The target is a bacterial BPSL0067 family protein.

Target sequence: MRGCVPPDAQTDVSSEHWAIIHMPGRNRKRYPANCVQIVATEKEARAGAKPAQRLFPAKVLGPSKSSEGQIIYYLVEWIASS

Starting minibinder: MSEALVREIARRAKERMKAKGLNDVDDFHDEAFAVKGKMAPGMSDMEFDDILSPIADEVEAELAS

In silico complex, binder last:
């Protein structure tokens, strides 16, 4: 069984993505889509790491909708510096 | 960029949390972006979030007390 997709109230298919997240302060579980830049590879996400501009590389899950109908991504994990 | 506008948005977000019985600063952010979409659709989400961040710290502290 491949591609398990939750059948609940969400109508969009959600998947994991490499991303660059604008995080101006405290770590959060959810980020608005306009604060998340999806990239194709982990290397691109790491290259986008610019802490002075509050941009951090991550893996995210989405797109999803918040209870208010906004498009968001859930944080899966931050990409650590190697 | 208007700190006063963002503070008014944050005040309304807190009122929405109280009305819904929500207690988490992540819920504050969700409510604040919903209000921002109505009151300041022309402000970028990144600029809004930059201004909101220290206000969210205040809210988190209030919720913890």
């Amino acid at each position: 069984m491949r591609g398990c997709v939750p059948p609940d109230a969400q109508t969009d298919v959600s998947s994991e993505h490499w991303a660059i997240i604008h995080m101006p302060g405290r770590n959060r579980k959810r980020y608005p889509a306009n604060c998340v830049q999806i990239v194709a590879t982990e290397k691109e996400a790491r290259a986008g790491a610019k802490p002075a501009q509050r941009l951090f590389p991550a893996k995210v899950l989405g797109p999803s909708k918040s209870s208010e109908g906004q498009i968001i991504y859930y944080l899966v994990e931050w990409i650590a510096s190697s | 960029m208007s700190e006063a506008l963002v503070r008014e948005i944050a005040r309304r977000a807190k009122e929405r949390m109280k009305a819904k019985g929500l207690n988490d600063v992540d819920d504050f952010h969700d409510e604040a972006f919903a209000v921002k979409g109505k009151m300041a659709p022309g402000m970028s989400d990144m600029e809004f979030d930059d201004i909101l961040s220290p206000i969210a710290d205040e809210v988190e502290a209030e919720l913890a007390s």

All structures and effects on binding here are a prediction model's presumably reasonable guesses, not measurements.

Does p.His29Trp/p.Ala34Arg give better affinity than the starting design, our baseline? Binder His29 hydrogen-bonds to and rests against target Arg28, while binder Ala34 touches target Glu68. No, predicted affinity is far poorer. No reliable binding arrangement emerges; either larger side chain may crowd the interface.

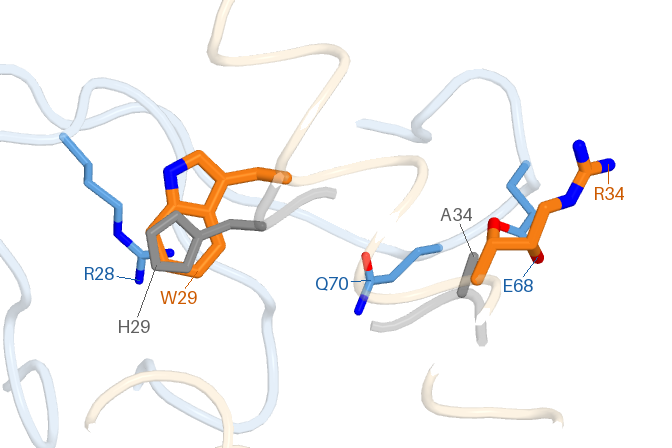
p.His29Trp/p.Ala34Arg near target Arg28, Glu68 and Gln70, with old side chains gray, new ones orange and target residues blue. Throughout, dashed lines are the polar contacts of just the one model drawn; the description keeps to bonds found in a majority of the models.

Would you expect p.His29Glu/p.Asp30Trp to improve or spoil binding? Binder His29 meets target Arg28, and binder Asp30 forms a salt bridge with target Arg30. It is predicted to spoil it. The glutamate pairs with target Arg26 and Arg28, and the tryptophan lies against target Arg30, Tyr31, Pro32 and Ile72. These gains apparently cannot repay the lost bridge and the contacts lost along the binder's third helix.

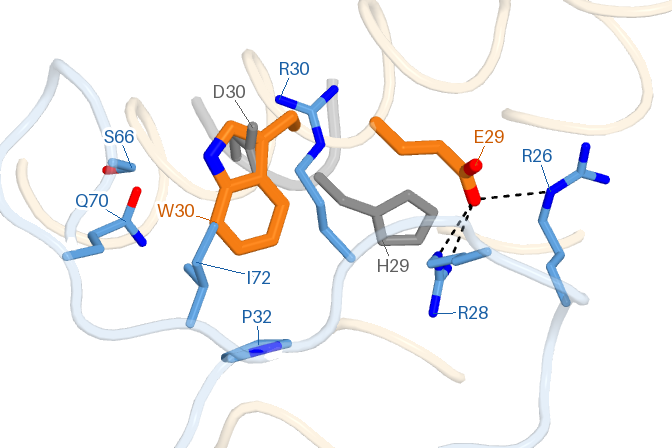
p.His29Glu/p.Asp30Trp near target Arg26, Arg28, Arg30 and Pro32.

Could p.Asp30Glu/p.Asp45Gln give a tighter hold? The aspartates respectively pair with target Arg30 and hydrogen-bond to target Asn34. No, the modelled hold is far looser, with no convincing placement. Binder position 30 keeps its charge, so side-chain length may matter, although the other replacement could be responsible.

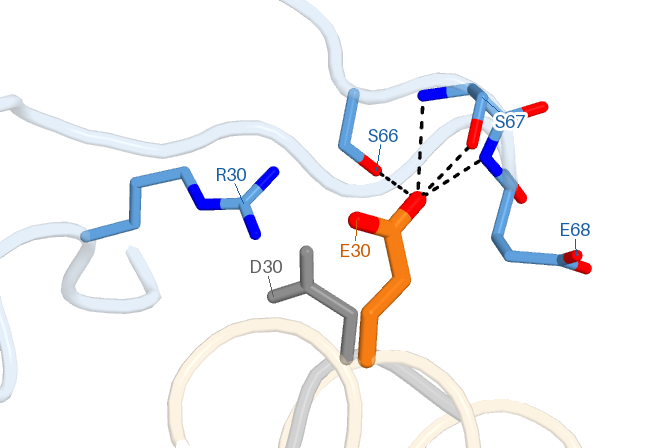
p.Asp30Glu near target Arg30, Ser66 and Glu68.

True or false: p.Asp26Asn/p.Asp49Pro weakens binding? Binder Asp26 touches target Lys29, while binder Asp49 touches target Pro24 and pairs with target Arg28. True, predicted binding is far weaker. The complex becomes uncertain, plausibly because proline removes a charge and disturbs the third helix.

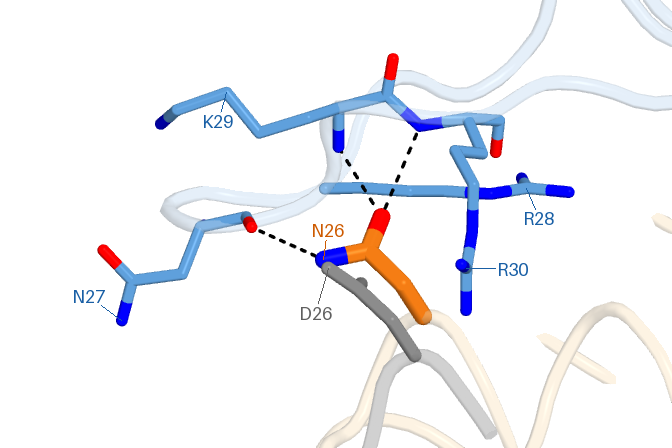
p.Asp26Asn near target Asn27, Arg28, Lys29 and Arg30.

Is p.Ser53Ala an improvement on the baseline? This third-helix serine rests against Pro24 in a target loop. Yes, it is a predicted improvement, and becomes the baseline. Alanine keeps that contact, and binder Asp26 gains one with target Arg28. A small, nonpolar, helix-favoring residue probably suits the proline ring better.

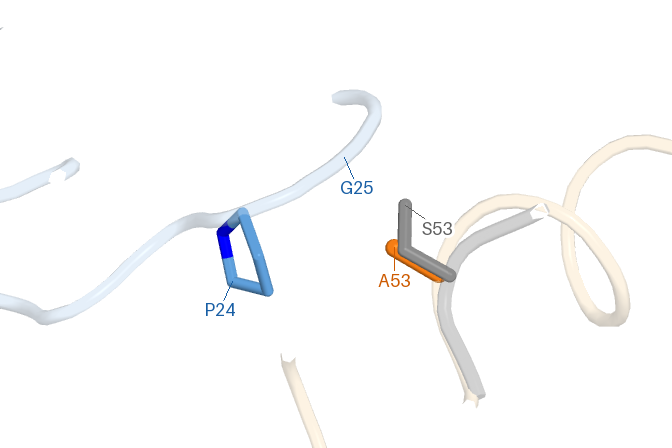
p.Ser53Ala near target Pro24 and Gly25.

Is p.Asp26Asn alone likely to be harmful? Binder Asp26 touches target Arg28 and Lys29 and hydrogen-bonds to the target backbone at Lys29 and Arg30. No, it is predicted to be neutral, and the baseline stays. Asparagine preserves much of that bonding, though binder Asp24 loses its bridge to target Lys29. This points toward proline as the problem in the earlier pair.

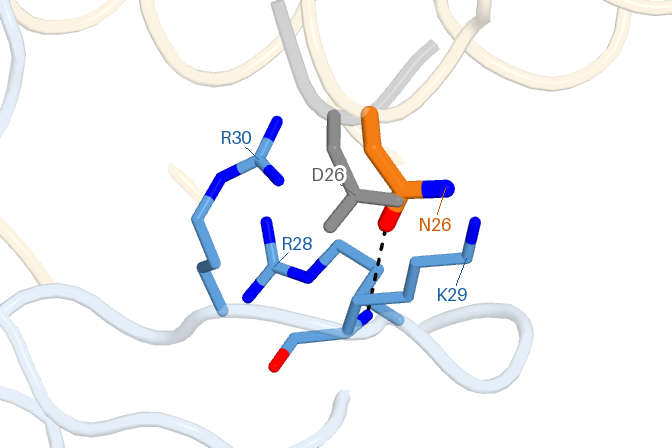
p.Asp26Asn near target Arg28, Lys29 and Arg30.

Does p.Glu31His/p.Gly37Ser give better affinity? In the binder's second helix, Glu31 sits against the similarly charged target Glu68, and Gly37 has no steady partner. Yes, predicted affinity is better, and both replacements join the baseline. Histidine hydrogen-bonds to target Glu68, while serine only grazes target Gln70. Relief of repulsion probably outweighs the contacts lost nearby, though neither replacement is tested alone.

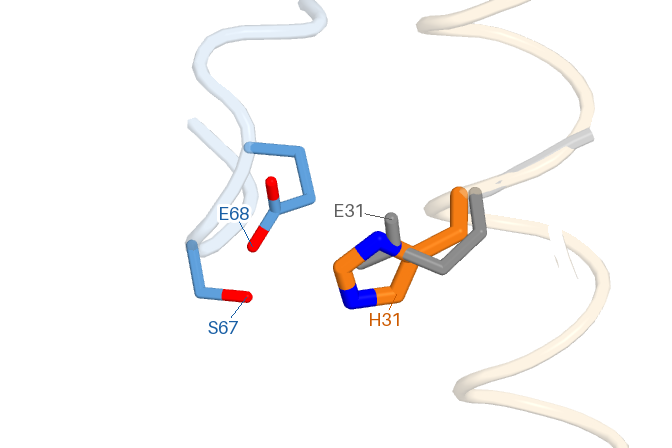
p.Glu31His near target Ser67 and Glu68.

Will p.Asp45Trp/p.Asp50Trp improve or spoil binding? These aspartates hydrogen-bond to target Asn34 and His22, respectively. It is predicted to spoil it badly, leaving no dependable complex. The bulky rings presumably fit poorly where short polar groups served.

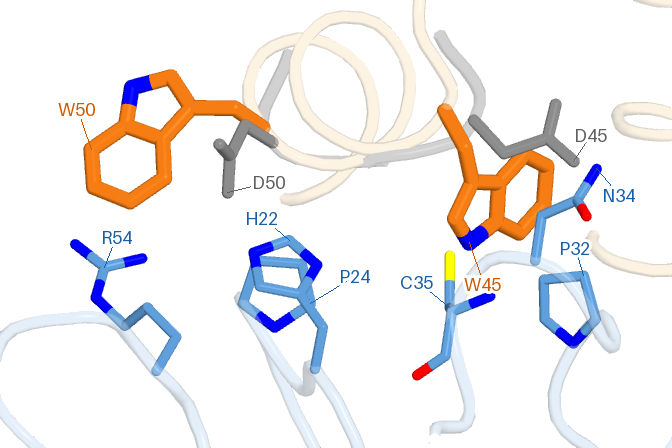
p.Asp45Trp/p.Asp50Trp, overlaid on the baseline's pose, near target His22, Asn34 and Arg54.

Could p.Asp30Asn/p.Asp50Lys tighten the hold? Binder Asp30 pairs with target Arg30 and touches target Ser66; binder Asp50 hydrogen-bonds to target His22. No, the computed hold is much looser, and the placement uncertain. Removing acids and adding a positive charge probably works against this arginine-rich surface.

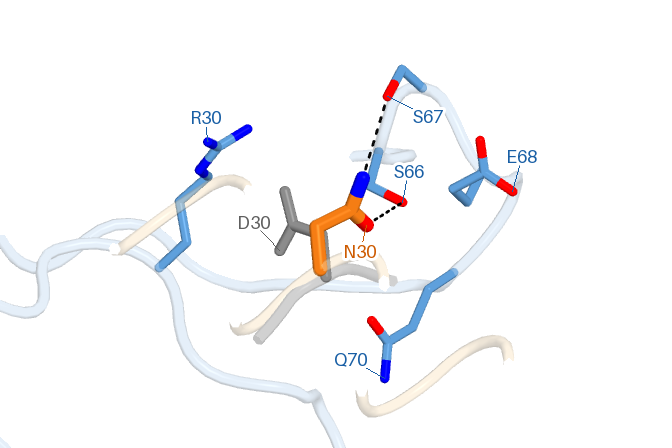
p.Asp30Asn near target Arg30, Ser66 and Gln70.

True or false: p.Asp26Trp/p.Asp30Glu makes a weaker binder? Binder Asp26 bonds to the target backbone at Lys29 and Arg30, and binder Asp30 pairs with that arginine. True, it is predicted to be far weaker, with no settled fit. Tryptophan may obstruct the backbone bonding, but glutamate also remains suspect from its earlier pairing.

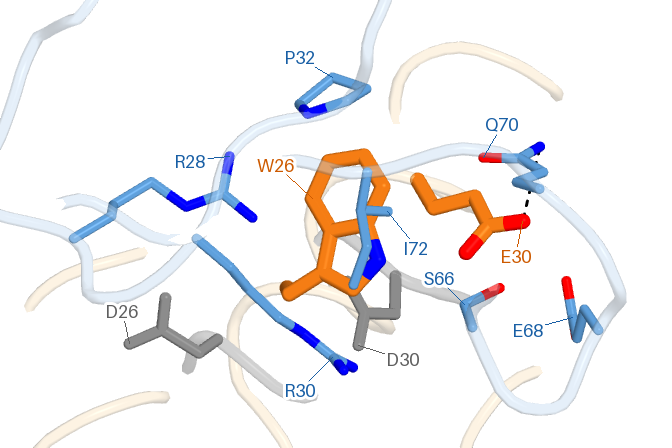
p.Asp26Trp/p.Asp30Glu near target Arg28, Arg30 and Ser66.

Would you call p.Asp26Leu/p.Asp49Ile an improvement? Binder Asp26 bonds to the target backbone, and binder Asp49 meets target Pro24 and Arg28. No, the prediction is a large step backward, without a trustworthy complex. A likely reason is that these hydrocarbon side chains can supply neither hydrogen bonds nor a salt bridge.

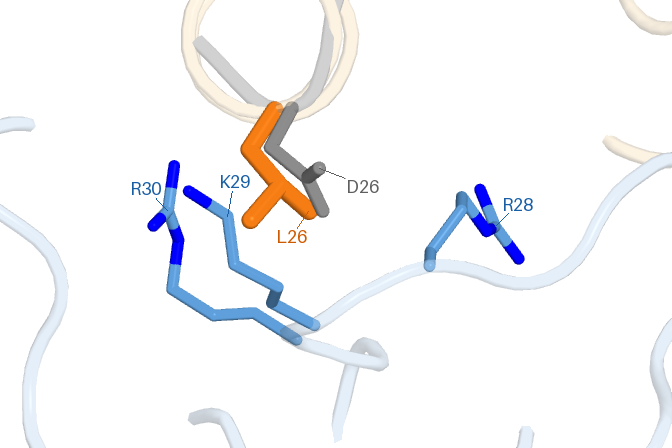
p.Asp26Leu, overlaid on the baseline's pose, near target Arg28, Lys29 and Arg30.

Is p.Asp50Gln, at the aspartate that hydrogen-bonds to target His22, likely to harm binding? Yes, harm is predicted. Glutamine merely brushes target His22 and Met23. Despite new contacts elsewhere, the binder loses its packing against target Pro24 and a hydrogen bond to target Arg28, suggesting that the short acid helps seat the third helix.

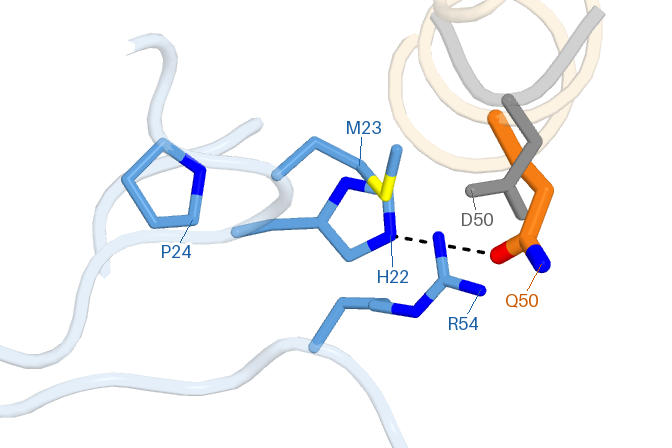
p.Asp50Gln near target His22, Met23, Pro24 and Arg54.

Does p.Asp50Ser/p.Ala53Leu give better affinity? Binder Asp50 bonds to target His22, and binder Ala53 rests on target Pro24. No, expected affinity is far poorer. Serine hardly reaches target His22 and Met23, leucine settles on that methionine, and the bridge to target Lys29 disappears. Losing an anchor while adding bulk may shift the binder.

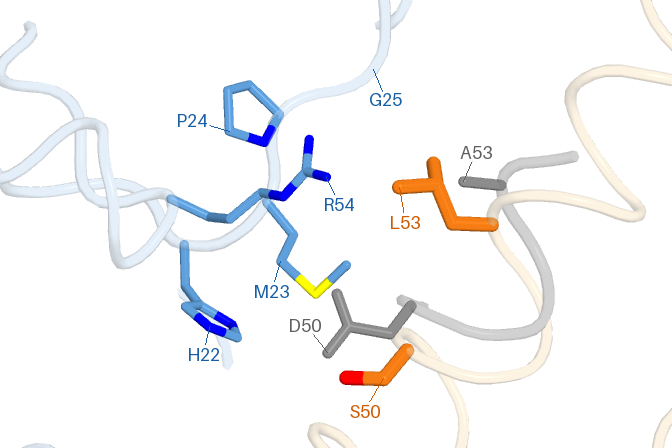
p.Asp50Ser/p.Ala53Leu near target His22, Met23 and Pro24.

Should p.Asp24Glu/p.Glu47Asp improve or spoil binding? Asp24, in a binder loop, pairs with target Lys29, while binder Glu47 has no lasting target contact. It is predicted to improve it, and both replacements enter the baseline. The bridge persists and binder position 47 still lacks a partner, so the contacts do not explain the gain.

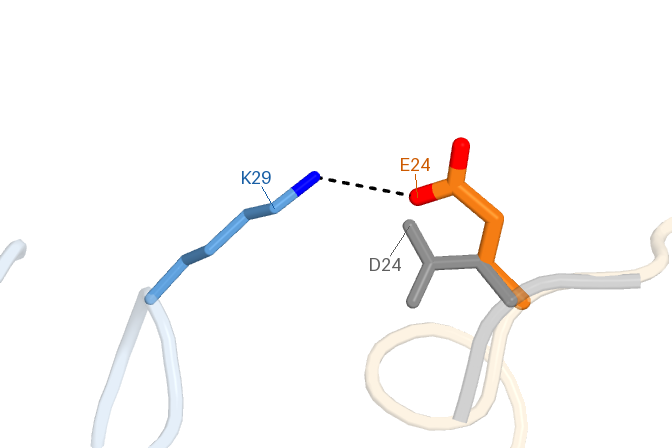
p.Asp24Glu near target Lys29.

Could p.Asp27Tyr/p.Asp49Tyr give a tighter hold? These aspartates pair with target Arg30 and Arg28, respectively. No, the modelled hold is far looser. Binder Tyr27 finds no steady partner, while binder Tyr49 lies against target Pro24, Tyr31, Pro32 and Cys35. That packing apparently cannot replace the two bridges and the contacts also lost at target Lys29.

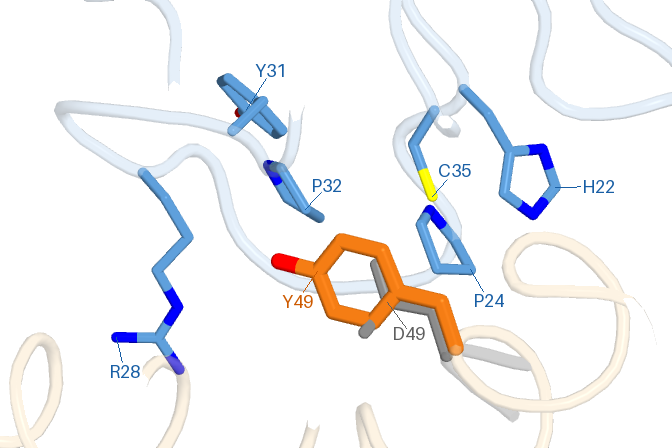
p.Asp49Tyr near target Pro24, Arg28, Tyr31, Pro32 and Cys35.

True or false: p.Glu24Asp/p.Met46Gln weakens binding? Binder Glu24 pairs with target Lys29, and binder Met46 nestles against target His22 and Cys35. True, predicted binding is far weaker. Yet those contacts survive, and glutamine adds a hydrogen bond to the backbone of target Asn34. Burying a polar amide may be costly, and the loop reversal may contribute.

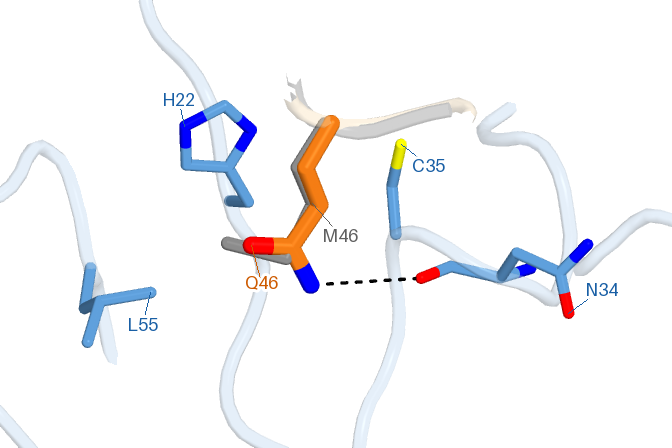
p.Met46Gln near target His22, Asn34, Cys35 and Leu55.

Is p.Phe33Ile/p.Met46Ile an improvement on the baseline? Binder Phe33 rests on target Pro32, and binder Met46 on target His22 and Cys35. No, it is a large predicted setback, with no credible placement. Branched isoleucine, though hydrophobic, may be a poor stand-in for a flat ring or a flexible chain.

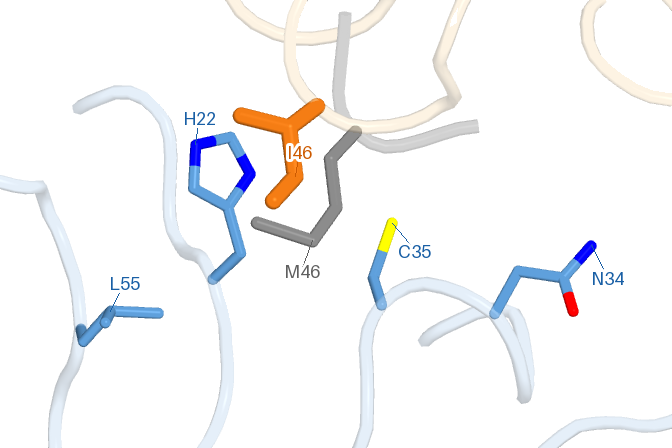
p.Met46Ile near target His22, Cys35 and Leu55.

The best design carries p.Asp24Glu/p.Glu31His/p.Gly37Ser/p.Glu47Asp/p.Ser53Ala and is predicted to bind far better than the start, with a confidently modelled interface.

Its sequence: MSEALVREIARRAKERMKAKGLNEVDDFHDHAFAVKSKMAPGMSDMDFDDILAPIADEVEAELAS

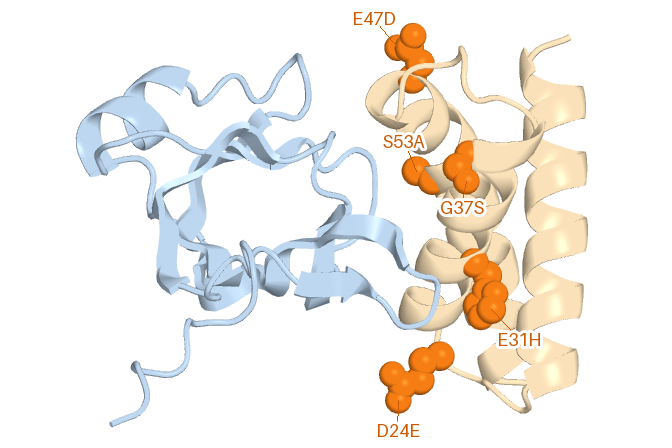
The final complex, with target pale blue, binder pale orange and changed side chains as orange spheres.

What, then, does this target want? The predictions favor acids facing its basic residues: binder Glu24 for target Lys29, binder Asp27 and Asp30 for target Arg30, binder Asp49 for target Arg28, binder Asp50 for target His22 and Arg54, and binder Asp57 and Glu60 for target Arg26. Target Glu68 is the exception, suiting binder Arg16, Lys20 and His31.

They also favor aspartate or asparagine at binder position 26 against the target backbone, with binder His29 and Asp45 supplying further hydrogen bonds. Packing comes from the binder's aromatic Phe33, flexible Met46 and small Ala53. They disfavor trading interface acids for bulky or positive residues, proline in the third helix, and an acid beside target Glu68, although most of these lessons come from paired replacements whose separate effects remain uncertain.